# Side-chain substitutions in a minibinder against a Streptomyces DUF4232 protein

The target is a DUF4232 domain-containing protein from Streptomyces.

Target sequence: MAAALATAGIAWGATAATATAAPAGPRTCALDDLYVSMGHKEGAAGSLYWSVVFTNTSSTKCALRGYPGVSAVDTAHHQIGPAATHSGSPYSTVTLTPAHTATAVLRTTNGPIGGPCQRTASYLRVYPPASHTAVLVPAPWKTCSNTFRTGPVNTEGTI

Starting binder sequence: QEEEKEYEEAMKLIKKLLRIFKKKKIKVKRIMIIGRGFMIRFEDRKEAVMMQNIKQLKEFIKEVE

In silico complex, binder last:
């Protein structure tokens, strides 16, 4: 028997449990709240960095927290090589008001410096943090040197 | 003006894409226009597709033709 929690006693007829909720933060951004695109691309010190940009296109604020899932796929949507691994950087909750953005920076090597390159993808398959649904974002991504890293979602452009 | 022409071109391309999808029995759940970009969500496919502009929409149409 599940008892409803009440300060004064048990009310008849209800089996509803009154959950004690922690203070609610903003809801998690669902895929339908987001527009996902490629942003800044830069080569530096043998690395290639390319940002994935998450824009809140809904009418209410929502939050992103942690690492996206990212993999490279061809036009038949077959995965090319292993999915990105996490950079290991710490993360915090990013609250996006409507129209505001956050990024996750991707990294590989700029050419076959530490090993061969995979064939060039047609899309990146991106799972926003905590999402079980992905989007395909057009990008000619080529993983090189067995190096494919994603940073966590943040607003500073760090990996 | 130029905005109306771009919108008309986008709508022509979306209509063409929908005809291709119908012929190939690809069921679309939703198409959203977001600024100059597009998102397509499918009924029975696991991934949505994002496009940032009409150029990418044209490329996608060629891919699925």

All structures described here are computed models, and the binding outcomes are predictions drawn from them rather than measurements.

## 1. Glutamine 52 to glutamate

Changing glutamine 52 to glutamate, in a loop of the starting binder, is predicted to be harmful. The glutamine rests against Ser37 of the target, whereas the candidate cannot be placed reliably. Since the two side chains are nearly the same shape, the likely cause is the new negative charge or the loss of the amide as a hydrogen bond donor. The starting design remains the current lead.

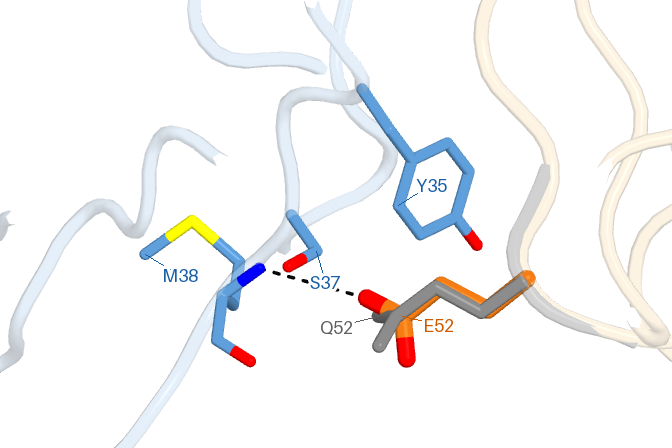
Glutamine 52 to glutamate, with the old side chain in gray, the new one in orange, and target residues Tyr35, Ser37 and Met38 in blue. Here and below, any dashes link polar atoms that lie close in one sampled model; the text follows the consensus of the predictions, so the two can differ.

## 2. Methionine 50 to leucine

The substitution of methionine 50 to leucine, in the binder's third strand, is predicted to diminish binding sharply. Met50 lies against the target's Tyr35, Val36 and Val135 while its backbone pairs with target Leu136. With leucine, no dependable binding arrangement emerges. Both residues are hydrophobic, which suggests a problem of shape: branched leucine may not fit where flexible methionine can.

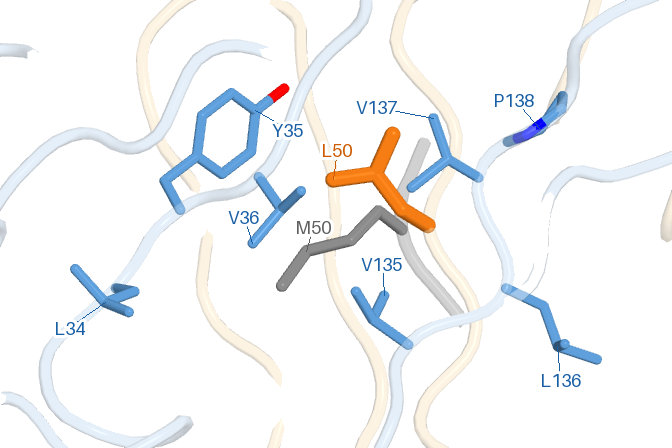
Methionine 50 to leucine, among target residues Tyr35, Val36, Val135 and Leu136.

## 3. Glutamate 63 to leucine

For glutamate 63 to leucine, in the binder's second helix, the predicted effect is strongly negative. Glu63 contacts the target's Thr75 and Tyr123 and forms a hydrogen bond with the tyrosine. Leucine has no polar side-chain group to maintain that bond, which may be why the modeled complex becomes uncertain.

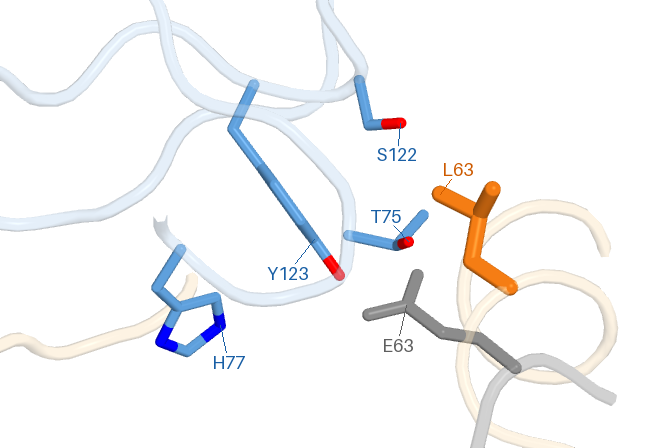
Glutamate 63 to leucine, beside target residues Thr75, His77 and Tyr123.

## 4. Lysine 46 to glutamine

Converting lysine 46 to glutamine is predicted to be neutral. In this binder loop, either residue only grazes the target's Thr133 and Ala134, so the positive charge appears to contribute little. The substitution is not carried forward.

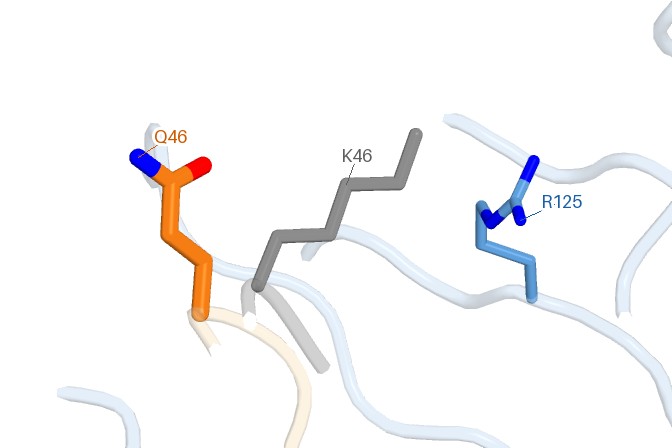
Lysine 46 to glutamine, shown with target residue Arg125.

## 5. Methionine 50 to tyrosine

This candidate changes methionine 50 to tyrosine, and its predicted affinity is much lower. The methionine's contacts with target Tyr35, Val36 and Val135 give way to a complex too uncertain to interpret. A rigid aromatic ring may need more room than is available so close to the backbone pairing with target Leu136.

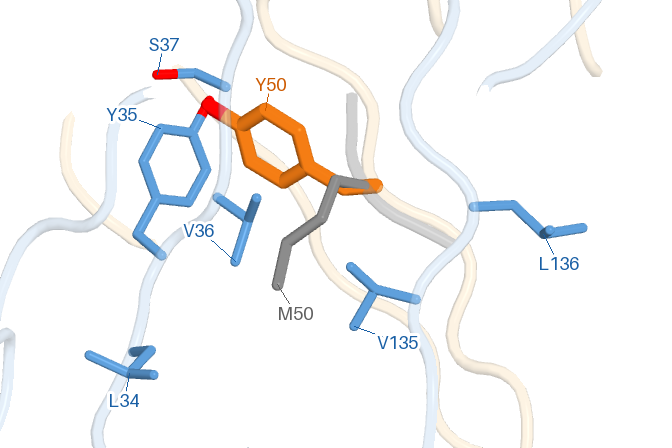
Methionine 50 to tyrosine, overlaid on the earlier design's pose near target Tyr35, Val36, Val135 and Leu136.

## 6. Methionine 32 to arginine

In the binder's first strand, methionine 32 to arginine is predicted to boost binding greatly. Met32 has no lasting contact with the target. Arg32 forms hydrogen bonds to the backbone of target Asp32 and Leu34, as well as to Thr57, and the binder's Met39 now settles against target Leu31.

Arginine's long side chain ends in several hydrogen bond donors, which suit exposed backbone carbonyls, so it plausibly turns an idle position into an anchor. This candidate becomes the current lead.

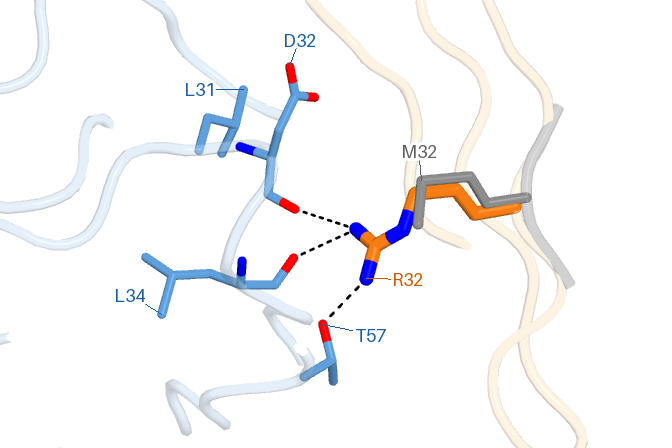
Methionine 32 to arginine, with target residues Leu31, Asp32, Leu34 and Thr57.

## 7. Methionine 50 to tyrosine, with Arg32 present

Repeated on the new lead, methionine 50 to tyrosine is again predicted to be highly deleterious. Met50 still sits against target Tyr35, Val36 and Val135 in the lead, and the tyrosine variant again lacks a credible placement. The hydrogen bonds from binder Arg32 apparently cannot compensate for a poor fit here.

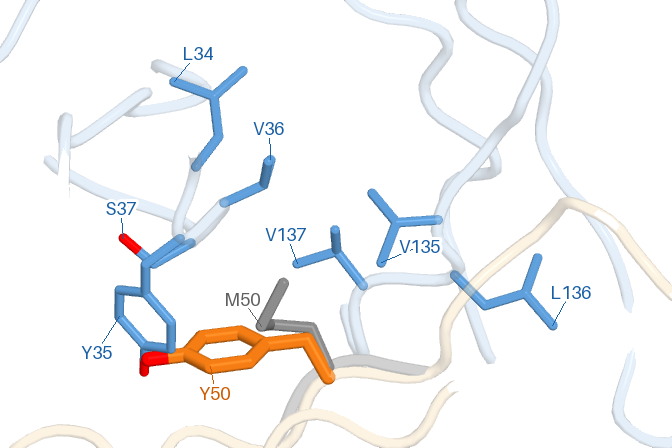
Methionine 50 to tyrosine, superimposed on the earlier design's pose beside target Tyr35, Val36, Val135 and Val137.

## 8. Lysine 46 to leucine

Changing lysine 46 to leucine is predicted to be harmless, though it brings no gain. Leucine, like lysine, merely brushes target Thr133 and Ala134. Charged, polar and hydrophobic residues fare alike here, as expected of a position at the margin of the interface. The lead keeps Lys46.

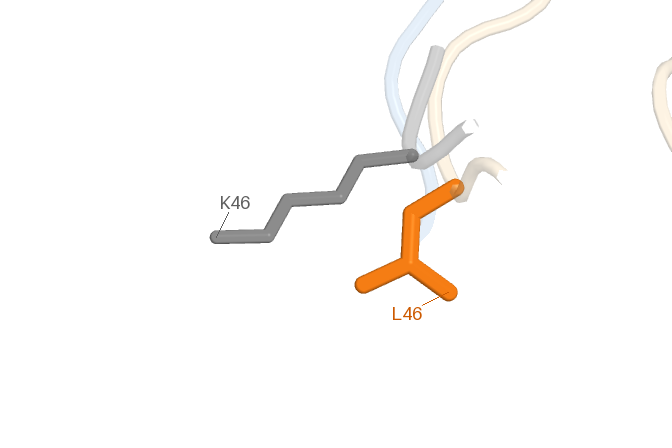
Lysine 46 to leucine, with no target residue near enough to be drawn.

## 9. Methionine 51 to serine

With methionine 51 changed to serine in the third strand, predicted affinity is lower. Met51 makes only glancing contact with target Tyr35 and Pro138, while Ser51 forms a hydrogen bond to Tyr35 through its backbone. These contacts do not readily explain the decline, although the loss of hydrophobic surface may contribute.

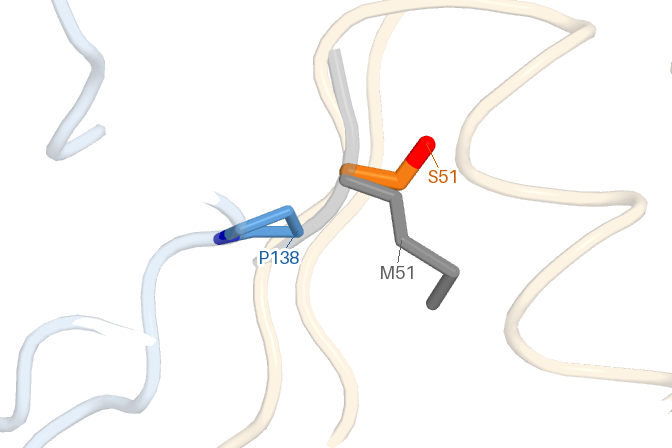
Methionine 51 to serine, next to target residue Pro138.

## 10. Glutamine 52 to isoleucine

The substitution of glutamine 52 to isoleucine is predicted to be very harmful. In the current lead, Gln52 touches target Ser37 and forms a hydrogen bond to the backbone of target Met38. Isoleucine does neither and leans on target Tyr35 instead. Elsewhere, binder Ile34 gains contact with target Thr57, and binder Met39 leaves target Leu31. Together with the glutamate result, this suggests that the site favors a neutral amide able to donate a hydrogen bond.

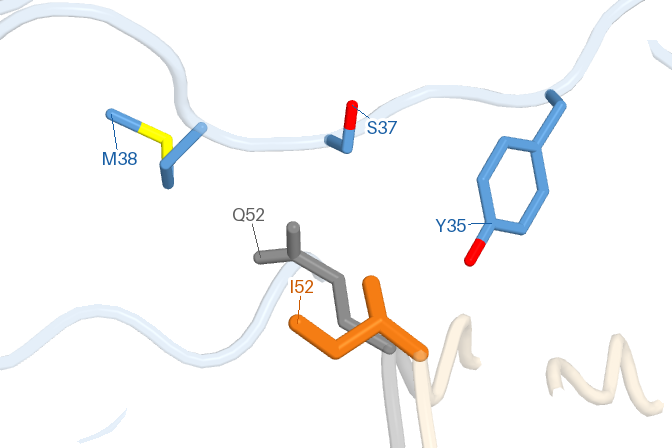
Glutamine 52 to isoleucine, alongside target residues Tyr35, Ser37 and Met38.

## 11. Glutamate 47 to lysine

A charge reversal in the third strand, glutamate 47 to lysine, has a strongly negative predicted effect. Glu47 forms a salt bridge with target Arg125 and also lies against target Ala134 and Leu136. The lysine variant has no well-defined position on the target, probably because an attractive charge pair has become a repulsive one.

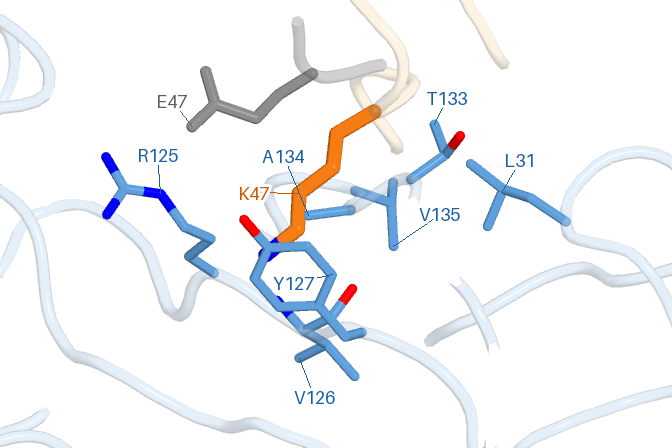
Glutamate 47 to lysine, laid onto the earlier design's pose near target Arg125, Thr133 and Ala134.

## 12. Glutamate 63 to lysine

Converting glutamate 63 to lysine is predicted to diminish binding substantially. Lys63 still reaches target Thr75 but loses both the packing and the hydrogen bond with target Tyr123, and binder Met39 parts from target Leu31. Like leucine, lysine cannot accept a side-chain hydrogen bond from the tyrosine hydroxyl, which points to a need for an acceptor here.

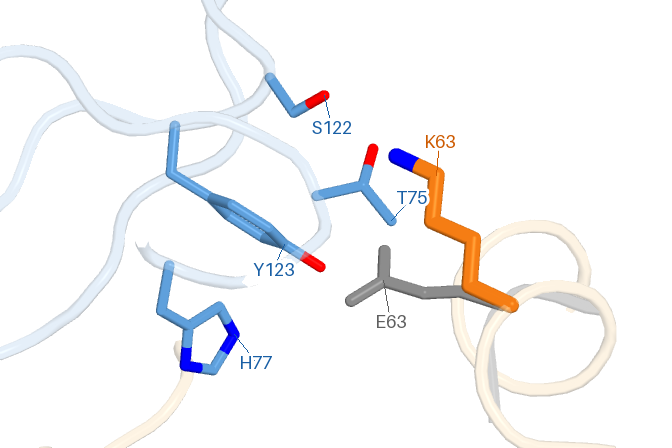
Glutamate 63 to lysine, with target residues Thr75, His77 and Tyr123.

## 13. Valine 49 to tryptophan

Enlarging valine 49 to tryptophan, in the third strand, is predicted to be deleterious. Valine contacts target Leu136, and tryptophan extends that contact to target His77 and Tyr123. Binder Lys46 also gains a backbone hydrogen bond with target Ala134. However, binder Met39 and Ala48 lose their packing on target Leu31 and Val135, respectively. The large ring may shift the binder enough that these losses outweigh the additions.

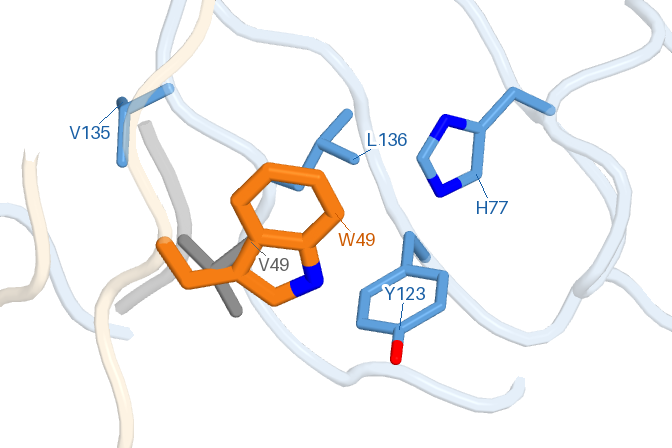
Valine 49 to tryptophan, among target residues His77, Tyr123, Val135 and Leu136.

## 14. Methionine 50 to glutamate

When methionine 50 is changed to glutamate, predicted affinity is far lower. The candidate's geometry is unreliable, so any explanation rests on the methionine's largely nonpolar surroundings of target Tyr35, Val36 and Val135. A carboxylate there would probably have to shed water without finding a compensating charge.

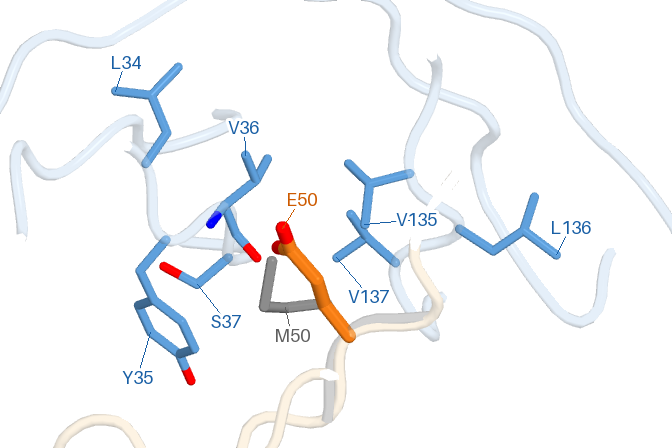
Methionine 50 to glutamate, overlaid on the earlier design's pose among target Tyr35, Val36, Val135 and Leu136.

## 15. Glutamate 47 to arginine

Changing glutamate 47 to arginine is predicted to be severely harmful. The substitution removes the acidic partner of target Arg125, and no convincing complex results. Both basic residues behave alike at this position, which strengthens the inference that charge complementarity matters here.

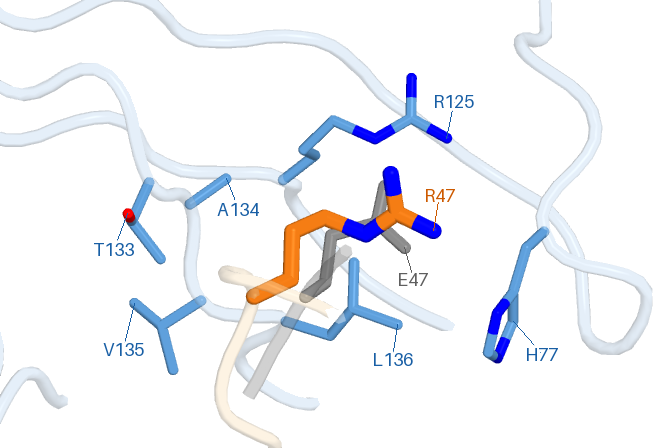
Glutamate 47 to arginine, placed on the earlier design's pose near target Arg125, Ala134 and Leu136.

## 16. Glutamate 63 to aspartate

Shortening glutamate 63 to aspartate has a negative predicted effect. Asp63 keeps the contact with target Thr75 and the hydrogen bond to target Tyr123, but no longer packs against the tyrosine. The penalty is milder than with leucine or lysine, suggesting that the carboxylate supplies part of the benefit and glutamate's extra length adds to it.

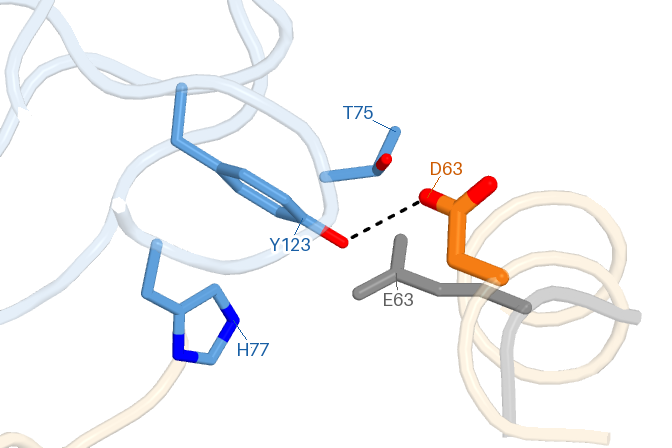
Glutamate 63 to aspartate, beside target residues Thr75, His77 and Tyr123.

## 17. Valine 49 to glutamate

The substitution of valine 49 to glutamate is predicted to diminish binding greatly. Valine's hydrophobic contact with target Leu136 has no identifiable replacement, since the candidate's placement is uncertain. Glutamate is a poor partner for leucine and is less inclined than valine to form a strand, and either property could contribute.

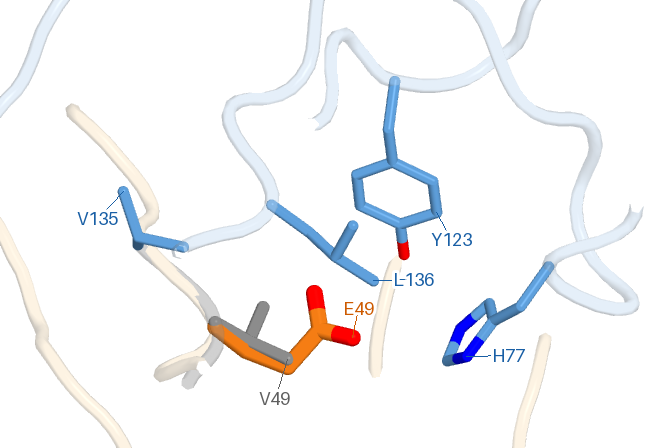
Valine 49 to glutamate, superimposed on the earlier design's pose with target His77, Tyr123 and Leu136.

## 18. Methionine 51 to leucine

Converting methionine 51 to leucine is predicted to be helpful. Where methionine only skims target Tyr35 and Pro138, leucine packs against the proline and forms a hydrogen bond to the tyrosine through its own backbone. The gain comes even though binder Arg32 loses its bond to target Thr57 and binder Met39 loses contact with target Leu31.

Serine makes the same backbone bond yet fares worse than methionine, so hydrophobic packing on the proline ring is the likelier explanation. This candidate, carrying Arg32 and Leu51, becomes the current lead.

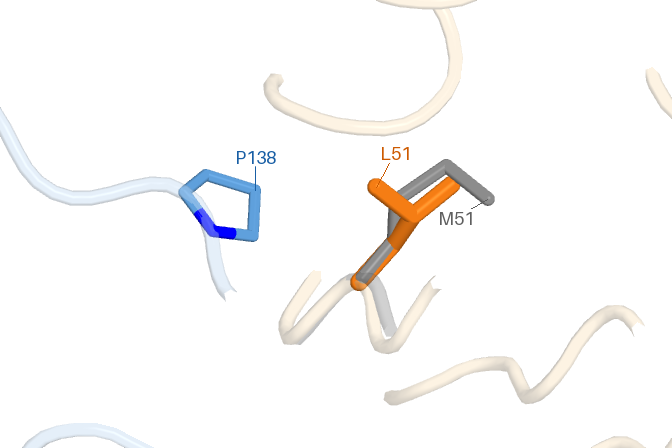
Methionine 51 to leucine, next to target residue Pro138.

## 19. Methionine 50 to alanine

Trimming methionine 50 to alanine is predicted to be beneficial. Alanine gives up the packing on target Tyr35, Val36 and Val135 but preserves the backbone pairing with target Leu136. Meanwhile, binder Arg32 regains hydrogen bonds to the target's Leu34 backbone and Thr57, and binder Ile34 comes against that threonine.

One reading of all the variants at this position is that space is limited. Flexible methionine is tolerated, leucine, tyrosine and glutamate are unsuitable in shape or charge, and alanine lets neighboring residues seat more closely. The substitution is retained.

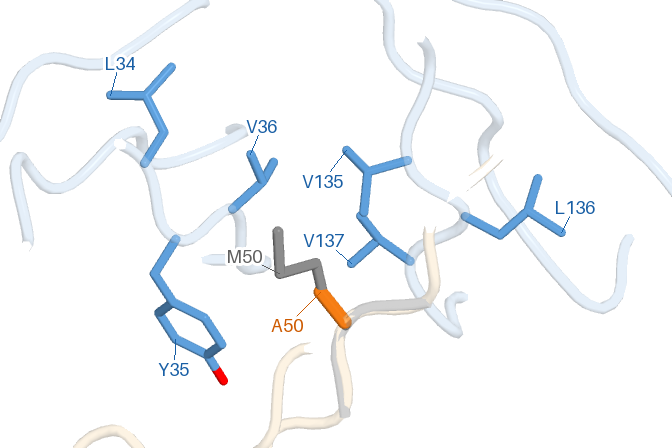
Methionine 50 to alanine, among target residues Leu34, Tyr35, Val36, Val135 and Leu136.

## The best design and what the target favors

The best design combines methionine 32 to arginine, methionine 51 to leucine and methionine 50 to alanine. Its predicted affinity is much higher than that of the starting binder, and its interface is modeled with confidence.

Final binder sequence: QEEEKEYEEAMKLIKKLLRIFKKKKIKVKRIRIIGRGFMIRFEDRKEAVALQNIKQLKEFIKEVE

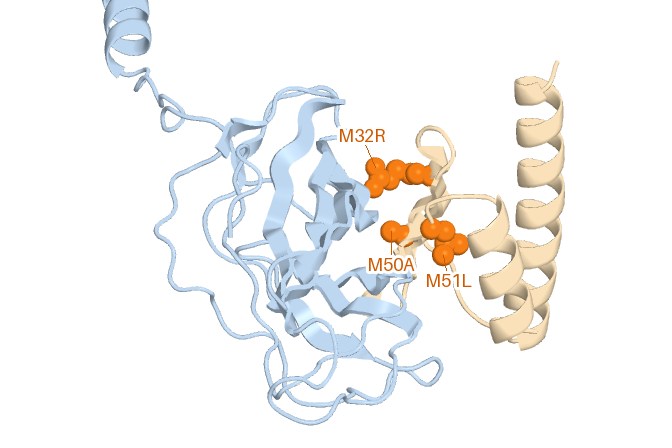
The whole final complex, with the target in pale blue, the binder in pale orange, and side chains that differ from the start as orange spheres.

The predictions favor a binder whose third strand pairs with the target's backbone, through binder Ala48 and Ala50 opposite target Ala134 and Leu136. Along this strand, fit appears to matter more than the amount of contact. Position 50 does best with small alanine and poorly with leucine, tyrosine or glutamate. Position 49 prefers compact, hydrophobic valine to tryptophan or glutamate, and position 51 favors leucine against target Pro138 over methionine or serine.

Around the strand, the models favor specific polar partners: arginine at 32 for the target's Leu34 backbone and Thr57, glutamate at 47 for target Arg125, glutamine at 52 for the target's Met38 backbone, and glutamate at 63 for target Tyr123. They disfavor a positive charge at 47 or 63, a hydrophobic residue at 52 or 63, an acid at 52 and a shorter acid at 63. Position 46 tolerates both replacements tried.

Further contacts in the final model were never varied, so their importance is untested. Binder Arg30 and Arg41 form salt bridges with target Asp32, binder Gln56 meets target Pro138, and binder Ile34 and Met39 together cover target Leu31, Tyr35, Thr57 and Val135. Overall, the predictions favor a closely paired strand, free of excess bulk or charge at positions 49 and 50, and flanked by polar side chains of matching charge and reach.